# Fitting an antibody Fv to a putative glycosyl transferase

The starting design is an antibody Fv modelled against a putative glycosyl transferase from Gammaproteobacteria. All structures and binding changes here come from a prediction model's view of the interface, with nothing measured in the lab.

Target: MSALLQRQKRAQALPTPFVSVVCPTYNRREFLPYLLYIWQYQDYPADKRELIILDDSPASNADLIAMMSDPSQPNVRYIHSPERLVLGQKRNMLNELATGEYIICFDDDGLLRAE

Starting design: VH: QVQLVQSGAEVKKPGASVKVSCKASGYTFTSYYYSWVRQAPGQGLEWMGVIGANGRTRYAQKLQGRVTMTTDTSTSTAYMELRSLRSDDTAVYYCARDDVDYFDVWGQGTTVTVSS VL: DIQMTQSPSSLSASVGDRVTITCRASEDLRILVSWYQQKPGKAPKLLIYAAKLLQTGVPSRFSGSGSGTDFTLTISSLQPEDFATYYCQQSRRRWTFGQGTKLEIK

Predicted starting complex, target first:
Amino acid sequence: MSALLQRQKRAQALPTPFVSVVCPTYNRREFLPYLLYIWQYQDYPADKRELIILDDSPASNADLIAMMSDPSQPNVRYIHSPERLVLGQKRNMLNELATGEYIICFDDDGLLRAE
Amino acid sequence: QVQLVQSGAEVKKPGASVKVSCKASGYTFTSYYYSWVRQAPGQGLEWMGVIGANGRTRYAQKLQGRVTMTTDTSTSTAYMELRSLRSDDTAVYYCARDDVDYFDVWGQGTTVTVSS
Amino acid sequence: DIQMTQSPSSLSASVGDRVTITCRASEDLRILVSWYQQKPGKAPKLLIYAAKLLQTGVPSRFSGSGSGTDFTLTISSLQPEDFATYYCQQSRRRWTFGQGTKLEIK
Repeated sequence: MSALLQRQKRAQALPTPFVSVVCPTYNRREFLPYLLYIWQYQDYPADKRELIILDDSPASNADLIAMMSDPSQPNVRYIHSPERLVLGQKRNMLNELATGEYIICFDDDGLLRAE
Repeated sequence: QVQLVQSGAEVKKPGASVKVSCKASGYTFTSYYYSWVRQAPGQGLEWMGVIGANGRTRYAQKLQGRVTMTTDTSTSTAYMELRSLRSDDTAVYYCARDDVDYFDVWGQGTTVTVSS
Repeated sequence: DIQMTQSPSSLSASVGDRVTITCRASEDLRILVSWYQQKPGKAPKLLIYAAKLLQTGVPSRFSGSGSGTDFTLTISSLQPEDFATYYCQQSRRRWTFGQGTKLEIK
């Protein structure tokens, strides 16, 4: 009971919860290096976070993700859908992929949502 | 065209080491991770570890201390070395191109037999 | 770490049959599961990723479903070339495979 209550405290006063940052993207290959750079240098424990990119571009950008990511460092997940997805499908799939206690949506049009 | 070609079969004695090579062609070598997966005779698949484009690695805990993975970007080749071989290390060893969460291109496999 | 248990361990089926292979995880995986096909003497081949997405070049008779701890690979109309062993793999934490399901065409 008390360990769970400590986890309910605000972030600055609580243990570090596991956070999923989710990013839907489409035909924004030039944005991905910027996203991965920001992700690399977040001031949050690497073992307590994951970045999930759902990309429904015609061609996969996995090569860029692999080149700019590190298997020993913060979790990056990249899922390519060869079929174009409507926004609701992308959001649902990102929620199905996310493993974090909290979900933060980072849209490539500049929207950021905490969940 | 996109392929991974591995070095040939090896027969080793217990206590020896083996180093398997995996040469990539048809794509930019440094744009991918490389995982190693082994399969003992009649058994399933066992993930051994991964090496990323920057040379950083992550190993299966069971193999920590006995395995070393490296790359040579000038030859587009990934390497896996397993030391202190035991008879239960007898397996087919695969390299696989790691598409960040799943293995989309596999080498043909390298049979390593450890016998006295 | 995360255990993946497949069932059945083997089965026989006829051409044209609908075949279902299941995979159960010891932990919640969300949809972080992939499926592979391995023919005798060959390397594994990726079929399905993210539980339900079909890899390019894989016939549409293959499909995947599930989330959490229970996952299913389905072949809607079995073909002679589908004789193989099938493996599930979890990618939530580096990485484990199921023990395999051997499919024999009969």

Residues are numbered sequentially along each chain. VH covers the target's helix around D63 and A66 and the following loop, S69 to P71. VL lies along the target's strand from R77 to H80 and a second helix carrying M93, E96 and L97.

## The helices and the D70 loop

The first candidate changes N to K at VH position 54 and K to R at VL position 52, and is predicted to strengthen binding. VH K54 gives up a hydrogen bond to target D70 and only grazes M67 and M68, while VL R52 keeps the salt bridge to target E96. These contacts don't explain the gain, but the pair becomes the current lead.

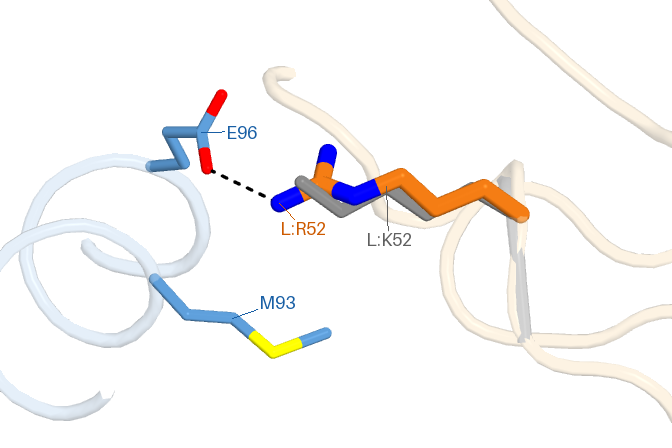
K to R at VL position 52 beside target M93 and E96, with the old side chain gray, the new one orange and target residues blue. The close-ups each come from a single predicted structure, whose polar contacts are dashed; the description keeps to bonds found in a majority of the models.

Mutating Y to F at VH position 33 and G to S at VH position 52 lowers predicted affinity. VH S52 and R56 now rest against target P71. VH F33 still covers target A66 and S69 to P71, but has no hydroxyl to bond with the D70 backbone, a plausible cause of the decline.

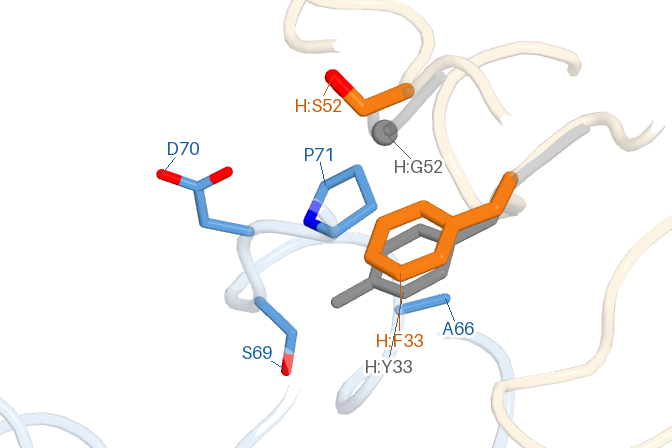
Y to F at VH position 33 and G to S at VH position 52, with target A66 and S69 to P71.

With T to Y at VH position 30 and G to N at VH position 52, the prediction is essentially unchanged. VH Y30 leans on target M67, and VH N52 meets target P71 and hydrogen-bonds to the S69 backbone. The extra contacts bring no net benefit, so the lead stays.

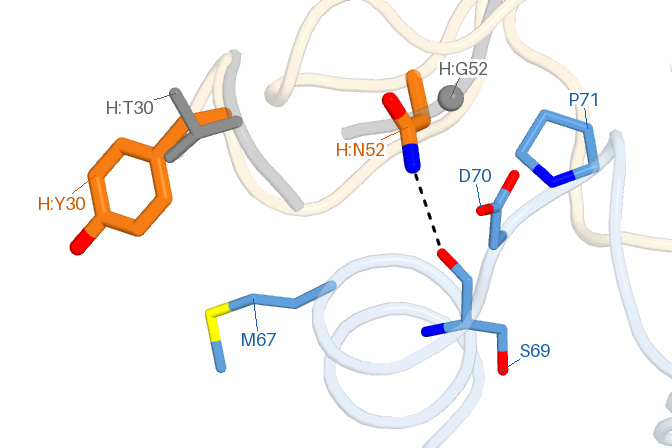
T to Y at VH position 30 and G to N at VH position 52, with target M67 and S69 to P71.

## The strand and its flanks

Next come D to W at VH position 101 and A to M at VL position 50, giving a candidate expected to be a much weaker binder. The model cannot place it reliably. In the lead, VH D101 forms a salt bridge with target R77 and VL A50 sits against target I79. Losing the charge, crowding the strand, or both could be responsible.

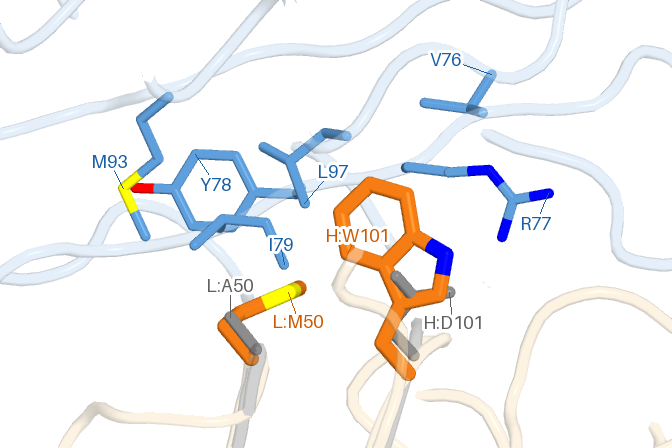
D to W at VH position 101 and A to M at VL position 50, laid onto the lead's pose near target R77 and I79.

Changing Y to S at VH position 33 and R to V at VH position 56 comes out far behind in the prediction. No dependable pose emerges. Serine cannot cover the target's loop as a ring does, and valine cannot form a salt bridge with target D70, so two holds on one loop probably go together.

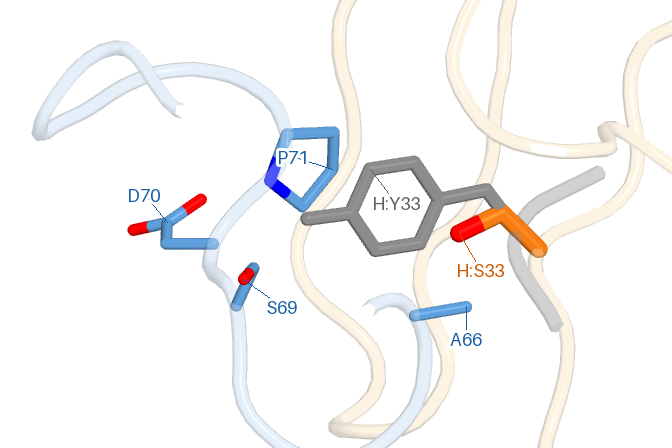
Y to S at VH position 33, with target A66 and S69 to P71.

T to V at VH position 30 with R to Y at VL position 30 is predicted to weaken binding sharply. The placement is again uncertain. VH T30 only skims target M67, whereas VL R30 hydrogen-bonds to the backbone of target N95 and A98, making the arginine the likelier loss.

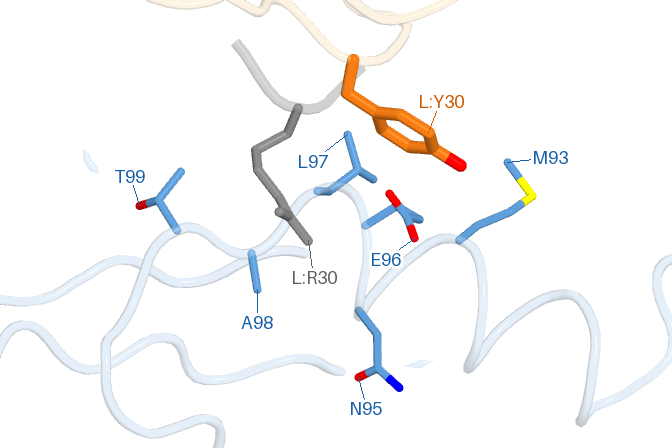
R to Y at VL position 30, with target M93 and N95 to T99.

A candidate with D to E at VH position 101 and L to E at VL position 53 is far inferior by the score. VH E101 keeps the salt bridge to target R77 and reaches I79, while VL A50 loses its I79 contact. VL E53 still touches target M93, but puts a charge against a greasy side chain. Either the displacement or that mismatch may be costly.

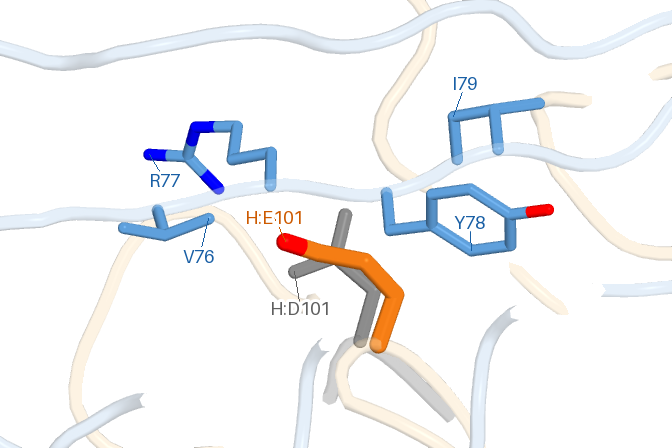
D to E at VH position 101, with target V76 to I79.

Predicted affinity is much lower with Y to D at VH position 33 and K to V at VH position 54. The model finds no convincing arrangement. VH K54 makes little contact in the lead, so suspicion falls on VH D33, which removes the ring and would bring a negative charge near target D70.

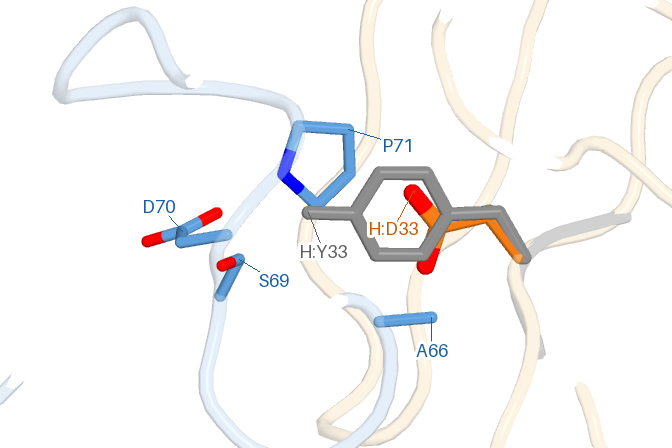
Y to D at VH position 33, laid onto the lead's pose near target A66 and S69 to P71.

Mutating R to T at VL position 30 and S to K at VL position 91 leaves the design well behind in the prediction. VL T30 touches target L97 but loses arginine's backbone hydrogen bonds. VL K91 keeps its backbone bond to target R77, yet VH D101 loses its salt bridge there and VL R92 sits close to R77's like charge. Both sites appear to suffer.

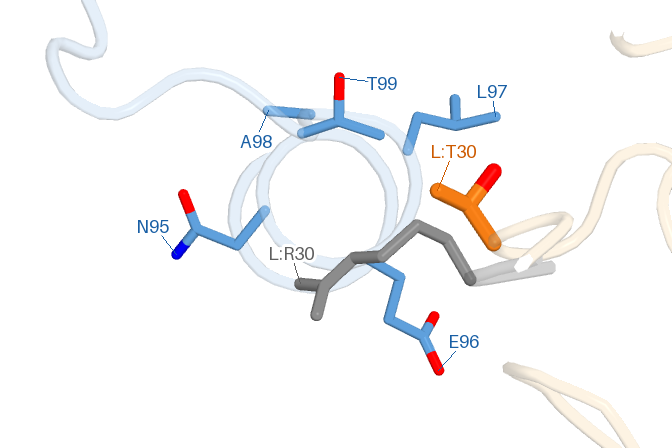
R to T at VL position 30, with target N95 to T99.

## Along the helix under VH

Y to W at VH position 33 and V to I at VH position 100 together are predicted to strengthen binding. VH W33 covers the same patch as tyrosine, with its hydrogen bond now going to the backbone of target A66 instead of D70. VH I100 touches target I65 and A66, where the lead's valine reaches only A66. A ring that donates a hydrogen bond and fuller hydrophobic packing may both help. This is the new lead.

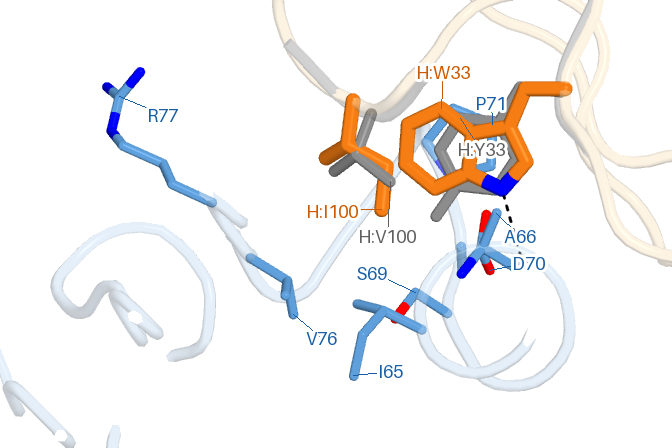
Y to W at VH position 33 and V to I at VH position 100, with target I65, A66 and S69 to P71.

Changing Y to K at VH position 32 and V to W at VH position 50 gives much lower predicted affinity. VH K32 loses tyrosine's contact with target D63 and merely brushes A62 and A66. VH W50 stays on target P71, while contact with target M67 passes from VH A53 to S31. Lost packing and extra bulk may be shifting the loops.

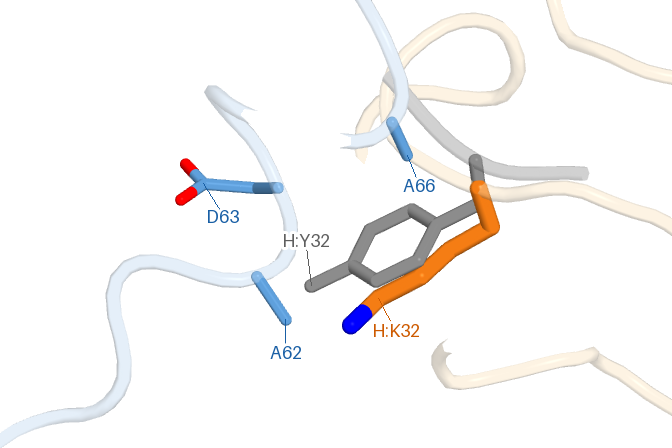
Y to K at VH position 32, with target A62, D63 and A66.

The candidate with T to S at VH position 30 and D to I at VH position 99 comes out ahead in the prediction. VH I99 settles against target A62, which aspartate hardly reached, and a hydrophobic side chain plausibly suits that methyl group. VH S30 stays peripheral, but VH S31 gains a backbone hydrogen bond with target M67, and VL R30 adds contact with target A98. Both mutations join the current lead.

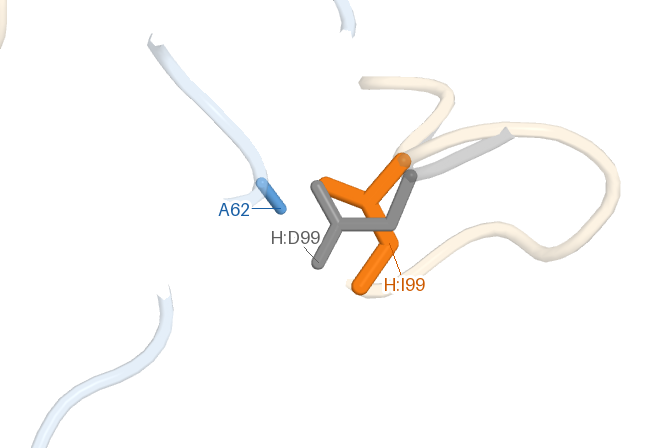
D to I at VH position 99, with target A62.

## CDR1 on both chains

I to L at VL position 31 with R to Q at VL position 92 is expected to give a weaker binder. VL L31 still touches target M93, E96 and L97 but loses the backbone bond to E96. VL Q92 keeps its backbone bond to target R77 and lets go of T99, while VL R30 loses its bond to target N95. This edge seems sensitive to side-chain shape.

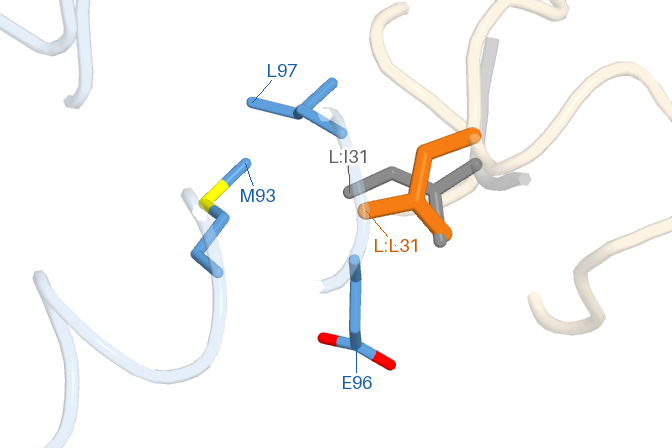
I to L at VL position 31, with target M93, E96 and L97.

Predicted binding holds about level with S to T at VH position 31 and R to Q at VH position 56. VH T31 adds packing on target M67, and VH Q56 trades the salt bridge with target D70 for contact with P71. That bridge may be dispensable, or the new packing may offset its loss. The lead is kept.

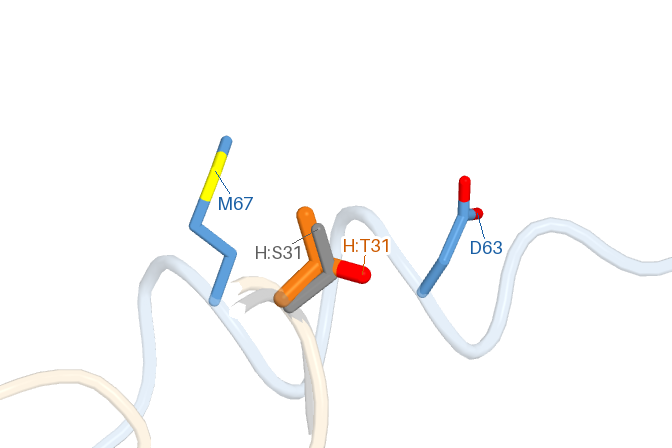
S to T at VH position 31, with target D63 and M67.

S to R at VH position 31 with L to A at VL position 32 is inferior by the score. VH R31 gains a salt bridge to target D63 but approaches the positively charged target R29. VL A32 loses leucine's contact with target R77, and VL R30 and I31 lose their bonds to target N95 and E96. The repulsion and these losses probably outweigh the new bridge.

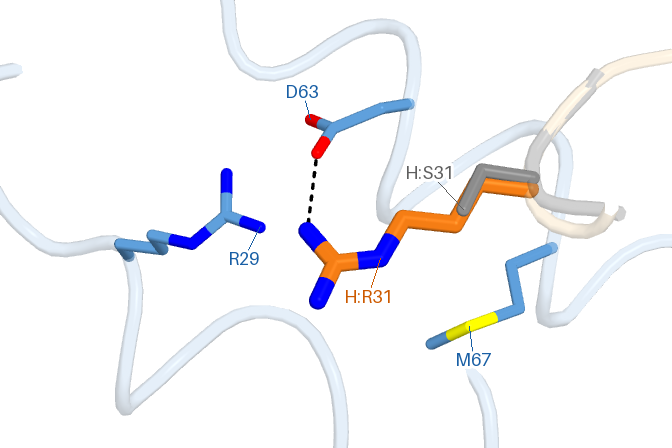
S to R at VH position 31, with target R29, D63 and M67.

## What this target wants

The best design carries VH S30, W33, K54, I99 and I100, plus VL R52. It is predicted to bind far better than the start, with a confidently modelled interface.

Final design: VH: QVQLVQSGAEVKKPGASVKVSCKASGYTFSSYWYSWVRQAPGQGLEWMGVIGAKGRTRYAQKLQGRVTMTTDTSTSTAYMELRSLRSDDTAVYYCARDIIDYFDVWGQGTTVTVSS VL: DIQMTQSPSSLSASVGDRVTITCRASEDLRILVSWYQQKPGKAPKLLIYAARLLQTGVPSRFSGSGSGTDFTLTISSLQPEDFATYYCQQSRRRWTFGQGTKLEIK

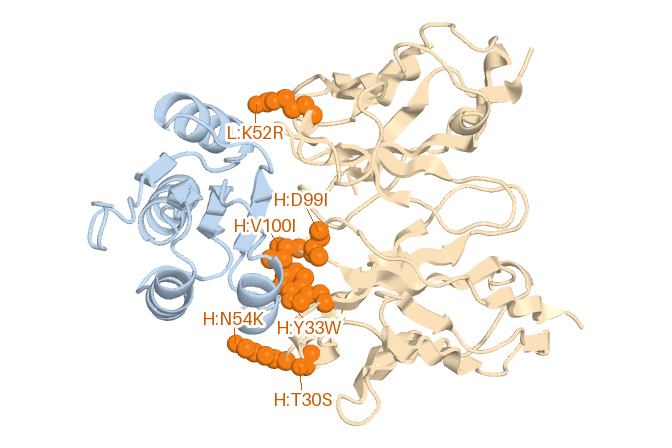
The final complex, with the target pale blue, the binder pale orange and side chains that differ from the start as orange spheres.

Mutations came in pairs, so individual roles are inferred. On VH, the predictions favor a large ring that can donate a hydrogen bond at position 33, over target A66 to P71, and isoleucines at 99 and 100 against target A62, I65 and A66. They also favor keeping VH Y32 on target D63 and VH D101 by target R77.

On VL, they favor R30 for the backbone of target N95 and A98, a positive charge at 52 for target E96, and hydrophobic I31, L32 and L53 against the second helix and the strand.

The predictions argue against small or acidic residues at VH 33, bulk at position 50 of either chain, an acid at VL 53, and new positive charges near target R77 or R29. Extra contacts around VH 30, 31 and 52 bring no predicted gain on the evidence of these pairs.